Minibinder design against an OTU domain-containing protein

The target is an OTU domain-containing protein from Ustilaginomycotina, possibly a single domain of it.

Target sequence: MKKVSRQQQRKDRKAAEAAEMRRQAEEEVRLGGDKPDEAEMERKGISSMCAALGVSMHEINPDGHCLYAAVADQLNLRRKVDTPTDYKAARRATAQEMRTHPDEYKPFISDSDEHMAGIVNKEAGTLNSEQAQERHFLDYCSAVENTGVWGGQPEILALSRAFHTQINVVQSGVPVLKVGEGEYDGEPLFISYHRKMYGLGEHYNSLRPASAA

Starting binder sequence: SEELQILAVFFRKLLKKYMKELMKPESEKEDEVFQKLFSALMKAGKEGSKEFFKNLRRELSDEELEILYKRLRRVGIPEEYVEELEEILRSQ

Predicted structure:
């Protein structure tokens, strides 16, 4: 016991972190009946906004493709494309838009780690700043196209431009975010953004015209 | 039970901590397995923590579960928690 390796130090740190998470989970369950249900409040807020907008939620499978699947549903619904599209085609179009207009997207990408889970190039430390940014950006575009990484605001902007359409993002408690406002003709796409209703974080659903039922 | 609810909340916190690493699949098959994991985690937030293990067991075959466990170990989740998850899912 005279020597503690770096490996043992990491194990001890991970064990301590996991123990704290377990204590937090116990407290969360014990107090759950006394806390506001943030997910239910979010659901009600979005439902109210949908009613006011004349749309209803069409639930998209809650996974990493959800933004692209929601936008694909909207593109098909509102006849923005000549042939039916899907989340793979939407990812491909997003990545292509970013690759062909790098100056428009690099500032958003270099300042955010949220969409870059594990994309950081370990060789970046041996390149000059411009080369490192270019490598990072290309890796980011590849991840958007070829993996299940979640999309966010840069991808919504890219989708709006790639498909030449305004995209309205509905979220509880704030005004509708209108991406591409004033730049395109025709109906906007409508998607909802959820932070609390789903357990991992961000999710997007498609908002279809309310049923005449 | 309350214990399963605590475990579900614990595993959601644990998996969320490793999410950046888990989003780096090494194959299309691994990506498919982890999208099912993510779907189950997200549904648990909507449907309640108690349903997480049931949903996960329902969505993943035994082969897919082995892919899941191997990936969890590879990203550095402590072995005792991977084994605990295996035991919980086996009992579902």
């Amino acid at each position: 016991m005279k020597k503690v390796s770096r490996q043992q130090q990491r194990k001890d740190r991970k064990a301590a972190e996991a123990a704290e998470m377990r204590r937090q989970a116990e407290e969360e369950v014990r107090l759950g009946g006394d806390k506001p249900d943030e997910a239910e409040m979010e659901r009600k807020g979005i439902s109210s906004m949908c009613a006011a907008l004349g749309v209803s939620m069409h639930e998209i499978n809650p996974d990493g493709h959800c933004l692209y699947a929601a936008v694909a549903d909207q593109l098909n619904l509102r006849r923005k494309v000549d042939t039916p599209t899907d989340y793979k085609a939407a990812r491909r179009a997003t990545a292509q838009e970013m690759r062909t207009h790098p100056d428009e997207y690099k500032p958003f990408i270099s300042d955010s780690d949220e969409h870059m889970a594990g994309i950081v190039n370990k060789e970046a430390g041996t390149l000059n700043s411009e080369q490192a940014q270019e490598r990072h950006f290309l890796d980011y575009c590849s991840a958007v196209e070829n993996t299940g990484v979640w999309g966010g605001q840069p991808e919504i902007l890219a989708l709006s431009r790639a498909f030449h359409t305004q995209i309205n993002v509905v979220q509880s408690g704030v005004p509708v975010l209108k991406v591409g406002e004033g730049e395109y003709d025709g109906e906007p796409l409508f998607i909802s953004y959820h932070r609390k209703m789903y357990g991992l974080g961000e999710h997007y659903n498609s908002l279809r015209p309310a049923s005449a039922a | 039970s309350e214990e399963l609810q605590i475990l579900a909340v614990f595993f959601r916190k644990l998996l969320k901590k490793y999410m950046k690493e888990l989003m780096k699949p090494e194959s299309e098959k691994e990506d498919e397995v982890f999208q099912k994991l993510f779907s189950a985690l997200m549904k648990a937030g909507k449907e309640g923590s108690k349903e997480f293990f049931k949903n996960l067991r329902r969505e993943l075959s035994d082969e897919e579960l082995e892919i899941l466990y191997k990936r969890l170990r590879r990203v550095g989740i402590p072995e005792e928690y991977v084994e605990e998850l295996e035991e919980i899912l086996r009992s579902q």

All structures and binding effects described here are computed, not measured.

1. Mutating binder Arg12 to Ile in helix 1, with Leu41 to Ala and Met42 to His in helix 2, gives a mutant that ranks better than the starting design. His42 keeps the methionine's contacts, including target Pro62, Tyr198 and His203, and adds hydrogen bonds to the backbone of target Leu200 and Glu202. Ala41 still rests against target Leu200, and position 12 stays peripheral. Pairing with the loop backbone may explain the gain, though no mutation is isolated. This mutant becomes the reference, the best design so far, on which the next is built.

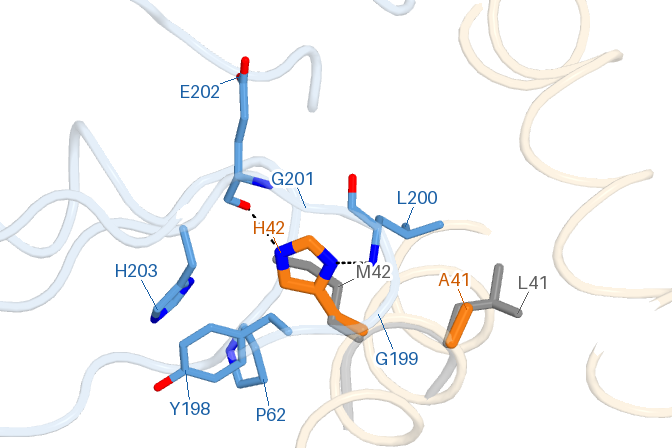
Met42 to His and Leu41 to Ala near target Pro62 and Tyr198 through His203, with old side chains gray, new ones orange and target residues blue. Only one of the repeated predictions is pictured each time, with dashes for its possible hydrogen bonds; the description keeps to bonds found in a majority of the models.

2. Lys24 to Tyr, in the binder loop after helix 1, comes out ahead in the prediction. The lysine lay against target Val120, whereas the tyrosine reaches target Met116, Gly118, Ile119 and Val149. A broad aromatic ring probably covers this largely nonpolar patch better than a thin, charged side chain. Tyr24 is carried forward.

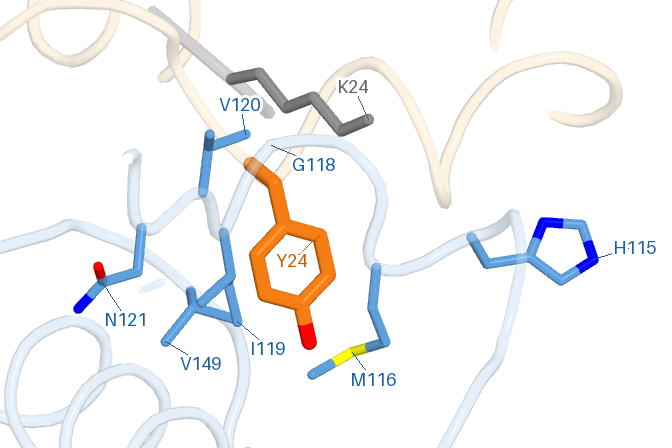
Lys24 to Tyr among target Met116, Gly118, Ile119, Val120 and Val149.

3. Leu7 to Met, Met19 to Gln and Lys20 to Leu, all in binder helix 1, together rank worse. Met7 makes fuller contact with target Arg22, but Leu20 nearly loses target His115. Gln19 keeps target Trp150 and gives up target Leu200. Putting an amide where methionine bridged those hydrophobic side chains is a plausible cost. The reference stands.

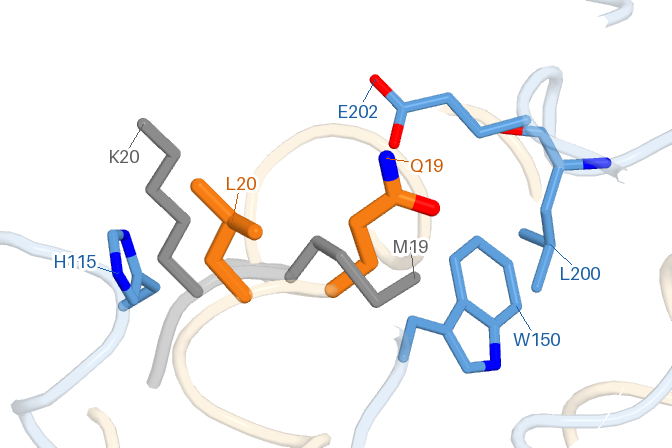
Lys20 to Leu and Met19 to Gln beside target His115, Trp150 and Leu200.

4. With Leu7 to Phe in helix 1 and Phe38 to Tyr in helix 2, computed binding is about unchanged. Phe7, like leucine, only grazes target Arg22. Tyr38 retains target Leu200, adds target Pro62, Asp63, Gly64 and Trp150, and hydrogen bonds to the backbone of target Glu202. These additions bring no clear benefit, perhaps because binder Lys13 and Lys46 lose packing elsewhere. Neither mutation is kept.

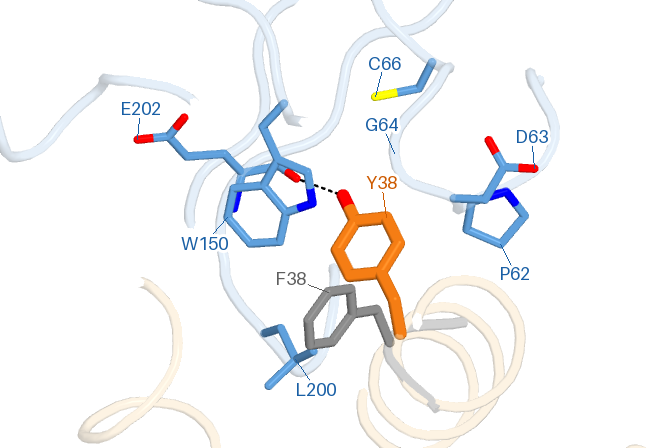
Phe38 to Tyr with target Pro62, Asp63, Trp150, Leu200 and Glu202.

5. Lys17 to Arg in helix 1, paired with Gln35 to Lys in helix 2, is predicted to destabilize the complex. Arg17 preserves the salt bridge to target Glu17. Lys35, however, loses the glutamine's hydrogen bonds to the backbone of target Gly64 and Gly148, and binder Asp31 also lets go of that Gly148. Position 35 is therefore the likelier cause, and the pair is dropped.

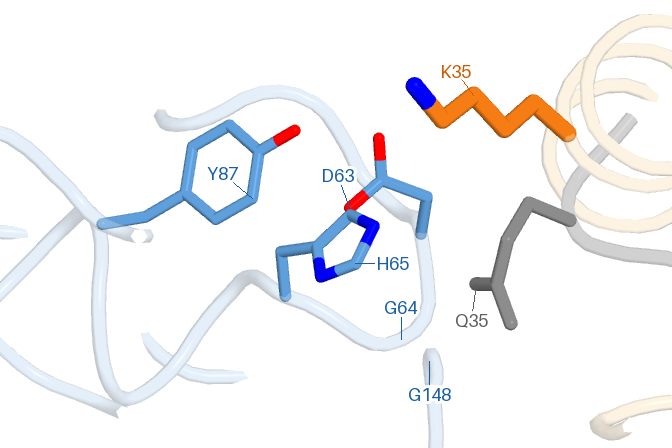
Gln35 to Lys near target Gly64, His65, Tyr87 and Gly148.

6. Leu7 to Glu in helix 1 with Asp31 to Phe in helix 2 ranks far worse. Glu7 gains a salt bridge to target Arg22. Asp31 sat against target Thr147 and hydrogen bonded to the backbone of target Gly148, which a phenyl ring cannot do, and Phe31 finds no lasting partner. Binder His42 also loses hydrogen bonds. These losses seem to outweigh the new charge pair.

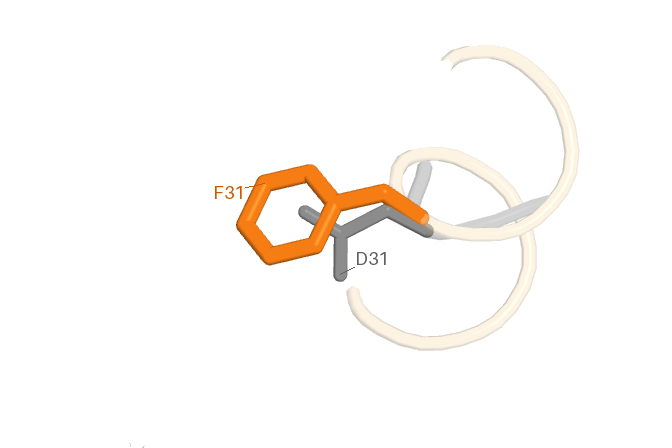
Asp31 to Phe, with the old binder overlaid on the new pose and no target residue near enough to draw.

7. Computed binding goes down sharply with Ile6 to Thr in helix 1, Tyr24 to Thr in the loop and Gln35 to Asp in helix 2. Thr6 keeps target Ala25 and Glu26 but loses Val29. Thr24 leaves the patch that the tyrosine covered, and Asp35 no longer bonds to target Gly64 or Gly148. Each smaller side chain gives something up, so the cost cannot be assigned to one.

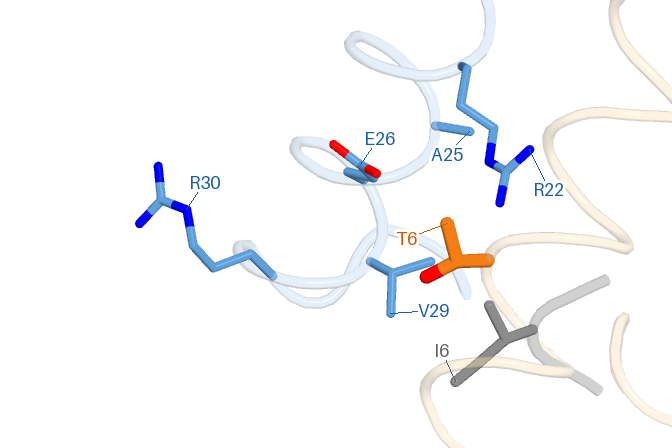
Ile6 to Thr facing target Ala25, Glu26 and Val29.

8. The helix 2 mutant with Lys43 to Arg and Lys46 to Leu is superior by the score. Arg43 stays against target Pro62, hydrogen bonds to target Asn61 and takes over the salt bridge to target Glu59 from binder Lys46. Leu46 keeps target Tyr198, adds target Met197 and bonds through its backbone to target Lys35. The pair appears to divide the polar and nonpolar work well, and both mutations enter the reference.

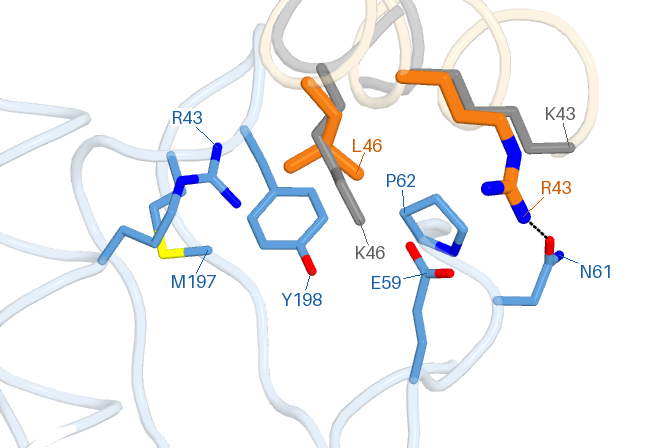
Lys46 to Leu and Lys43 to Arg with target Glu59, Asn61, Pro62, Met197 and Tyr198.

9. Leu7 to Met and Tyr18 to Phe, both in helix 1, come out about level with the reference. Met7 settles against target Arg22, while Phe18 loses the tyrosine's faint contact with target Lys14. Both positions seem marginal enough to accept conservative changes. The reference is unchanged.

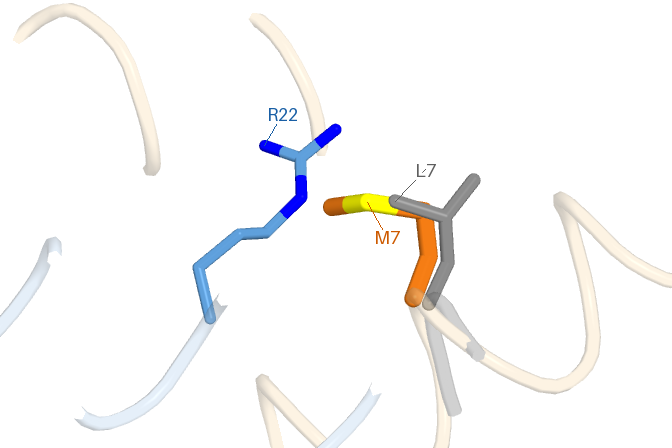
Leu7 to Met next to target Arg22.

10. Leu7 to Ala in helix 1, Ala41 to Leu in helix 2 and Gly48 to Leu in the following loop come out far behind in the prediction. Ala7 still just brushes target Arg22, Leu41 still meets target Leu200, and Leu48 loses the glycine's glancing contact with target Asp34 and Lys35. These contacts do little to explain so large a drop. The loop may need glycine's flexibility, since nearby binder Leu46 loses target Met197.

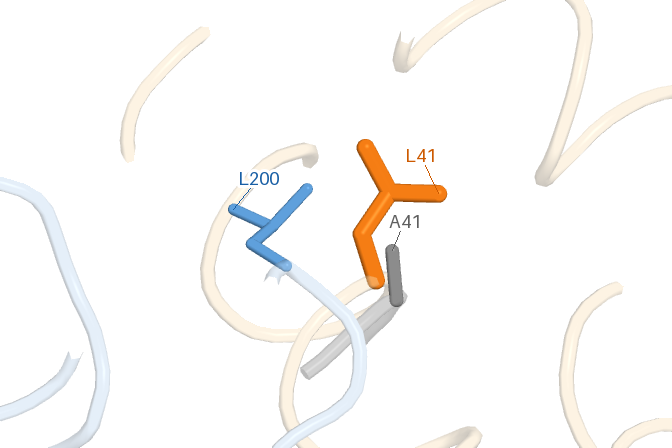
Ala41 to Leu against target Leu200.

11. Combining Leu7 to Tyr in helix 1 with Gln35 to His in helix 2 is markedly inferior by the score. Tyr7 leans on target Arg22. His35 touches target His65 and hydrogen bonds to target Asp63, replacing the bond to the backbone of target Gly64. Binder Asp31 meanwhile loses target Thr147 and Gly148. The ring may be a poor geometric substitute for the flexible amide.

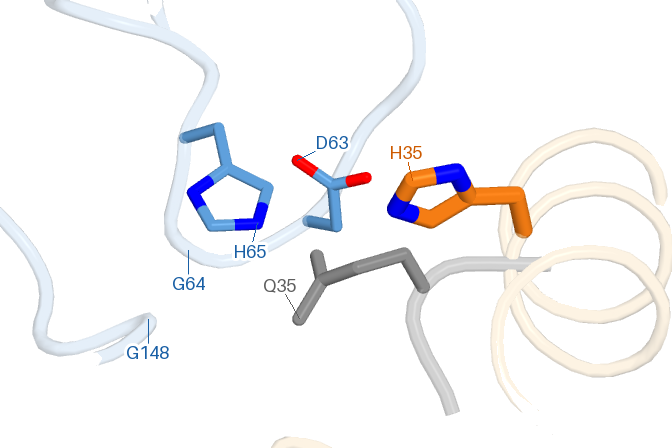
Gln35 to His near target Asp63, Gly64, His65 and Gly148.

12. Ser39 to Tyr and Gly45 to Ser, both in helix 2, rank worse. Tyr39 trades a hydrogen bond to target Asn61 for contact with target Pro62. Ser45 bonds to the backbone of target Met197, which the glycine only skimmed, but binder His42 loses its bonds to target Gly199 and Leu200. Even a small side chain at 45 may disturb the fit to this loop, although Tyr39 could also be responsible.

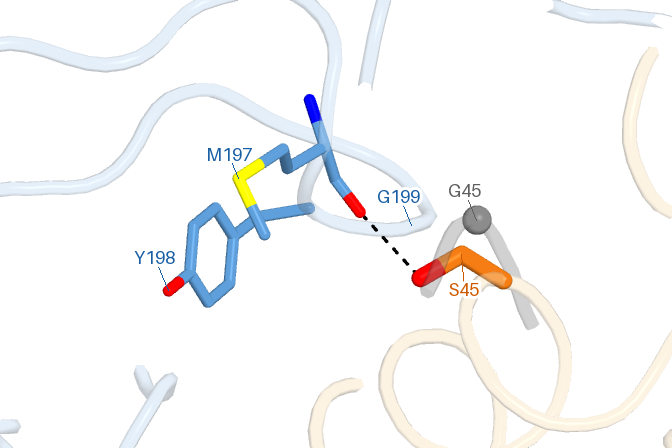
Gly45 to Ser beside target Met197, Tyr198 and Gly199.

13. Asp31 to Tyr, alone in helix 2, is predicted to destabilize the complex greatly. The contact with target Thr147 and the hydrogen bond to target Gly148 disappear, and the ring only grazes target Asp63, His65 and Tyr87. Binder Tyr24 and Pro25 also lose target Val149 and Thr147, respectively. Together with mutant 6, this suggests that the short carboxylate anchors this region in a way an aromatic ring cannot. Asp31 stays.

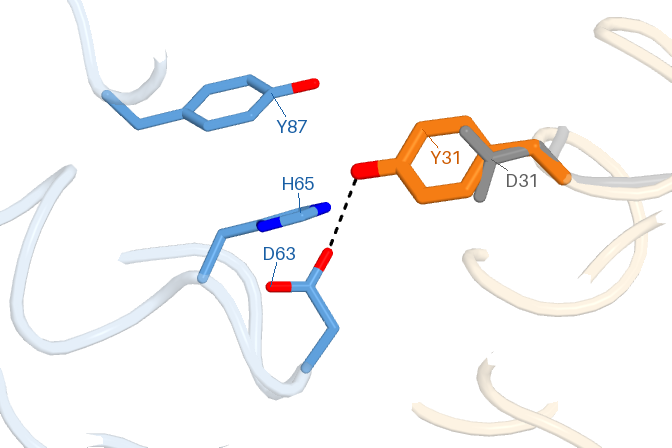
Asp31 to Tyr near target Asp63, His65 and Tyr87, with the old binder overlaid on the new pose.

14. Glu2 to Arg, at the start of helix 1, ranks about the same. The salt bridge to target Arg30 is lost, and Arg2 makes only passing contact with target Val29 and Arg30. Since even charge reversal is tolerated, this salt bridge probably contributes little. The reference keeps Glu2.

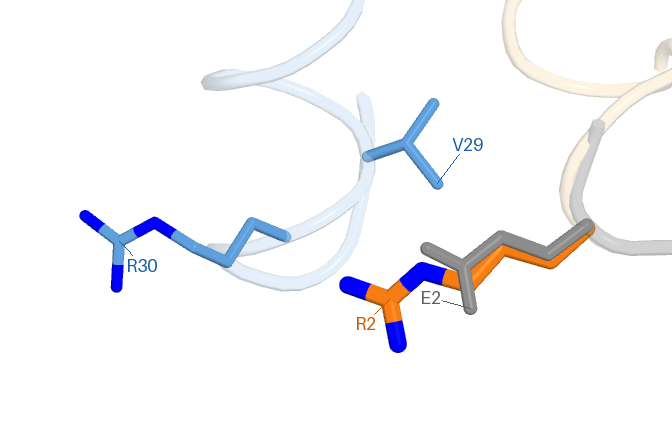
Glu2 to Arg near target Val29 and Arg30.

15. Computed binding goes up with Gln5 to Glu in helix 1 and Tyr81 to Glu in helix 5. Position 5 touches target Val29 either way. Glu81 exchanges the tyrosine's contact with target Ala18 for a salt bridge to target Arg22. That charge pair is the more evident explanation, although it is not tested alone. Both mutations are carried forward.

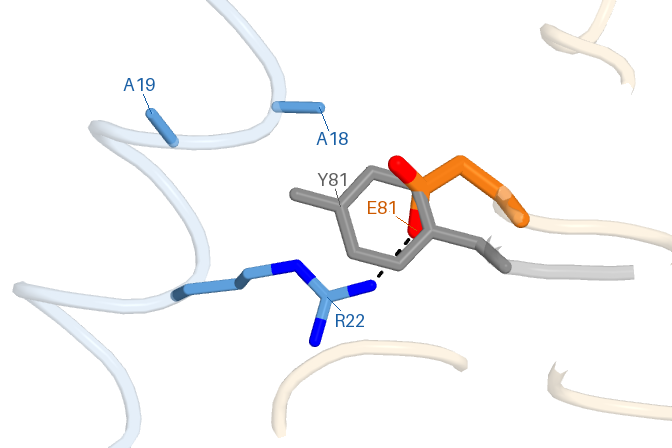
Tyr81 to Glu with target Ala18, Ala19 and Arg22.

16. Glu5 to Phe in helix 1 with Gln35 to His in helix 2 ranks far worse. Phe5 remains on target Val29. His35 keeps target Asp63 but again fails to bond to the backbone of target Gly64, and the salt bridges from binder Glu2 and Arg43 are lost. The resemblance to mutant 11 points toward the histidine.

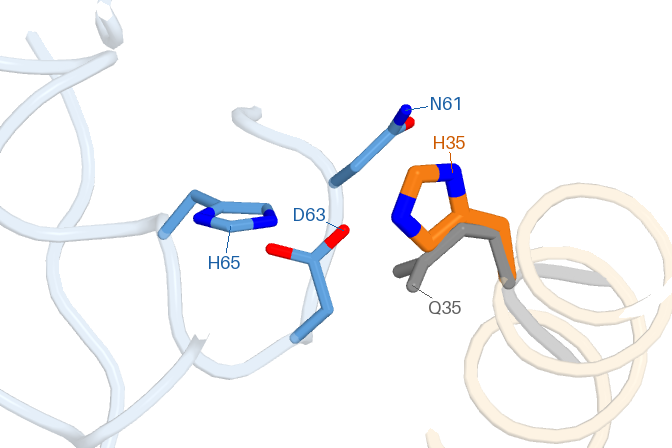
Gln35 to His near target Asn61, Asp63 and His65, with the old binder overlaid on the new pose.

17. Glu2 to Asp in helix 1, with Gln35 to Leu and Gly45 to Gln in helix 2, comes out far behind in the prediction. Asp2 loses target Arg30, and Leu35 touches target Asp63 and His65 but has no polar group for target Gly64. Gln45 bonds to the backbone of target Lys196, Met197 and Tyr198, yet binder His42 loses its bond to target Gly199, as it did in mutant 12. The new hydrogen bonds apparently do not repay the lost ones.

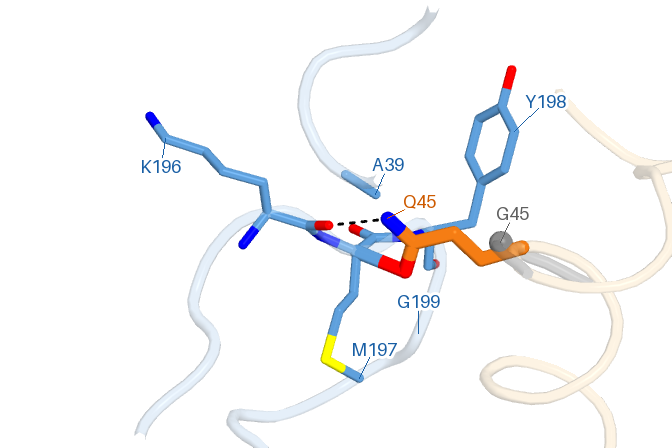
Gly45 to Gln alongside target Lys196 through Gly199.

18. Glu5 to Gln in helix 1 and His42 to Gln in helix 2 are predicted to stabilize the complex. The restored Gln5 keeps target Val29 and hydrogen bonds to target Asp34, which a glutamate would tend to repel. Gln42 retains the histidine's hydrogen bonds and adds others to the backbone of target Gly199 and Gly201. An amide, both donor and acceptor, seems well suited to this loop, though either mutation could supply the gain. Both are kept.

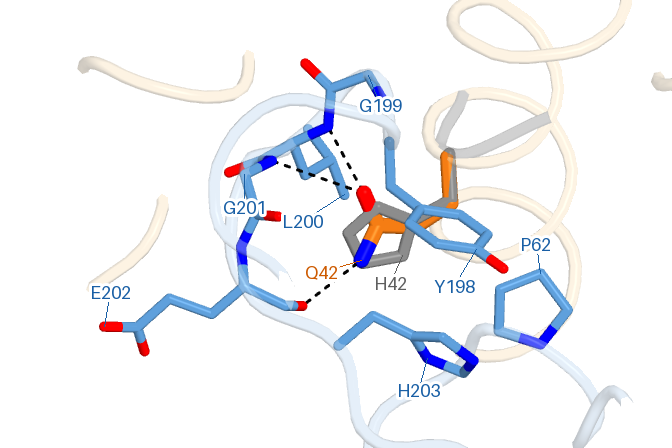
His42 to Gln with target Pro62 and Tyr198 through His203.

Mutant 18 is the best design overall. It ranks far better than the start, and its interface is predicted with confidence. It carries Arg12 to Ile, Lys24 to Tyr, Leu41 to Ala, Met42 to Gln, Lys43 to Arg, Lys46 to Leu and Tyr81 to Glu.

Final binder sequence: SEELQILAVFFIKLLKKYMKELMYPESEKEDEVFQKLFSAAQRAGLEGSKEFFKNLRRELSDEELEILYKRLRRVGIPEEEVEELEEILRSQ

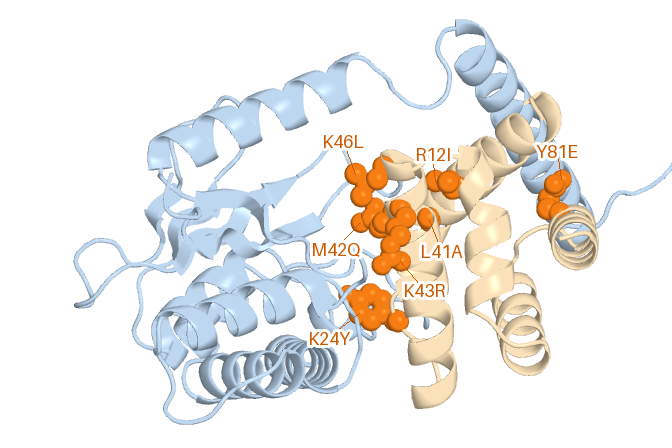
The final complex, with the target pale blue, the binder pale orange and side chains that differ from the start as orange spheres.

Against this target, the predictions favor polar side chains that pair with loop backbone: binder Asp31 at target Gly148, binder Gln35 at target Gly64 and Gly148, and binder Gln42 along target Gly199 through Glu202. Around these they favor nonpolar cover, with an aromatic residue at 24 over target Ile119 and Val149, methionine at 19 across target Trp150 and Leu200, and leucine at 46 on target Met197 and Tyr198. Binder Ile6, Val9, Phe10 and Leu14 line the target helix that includes Met21, Ala25 and Val29. The preferred designs also match charges, with arginine at 43 near target Glu59 and Asn61 (only the Asn61 bond persists in the final model) and glutamate at 81 against target Arg22.

The predictions disfavor aromatic residues at binder position 31. They also disfavor replacing binder Gln35 or Gly45, though that evidence comes only from combined mutations. Extra contact at positions 7 and 38 shows no clear benefit, and new contacts are generally a poor trade when established hydrogen bonds to the target's loops are lost.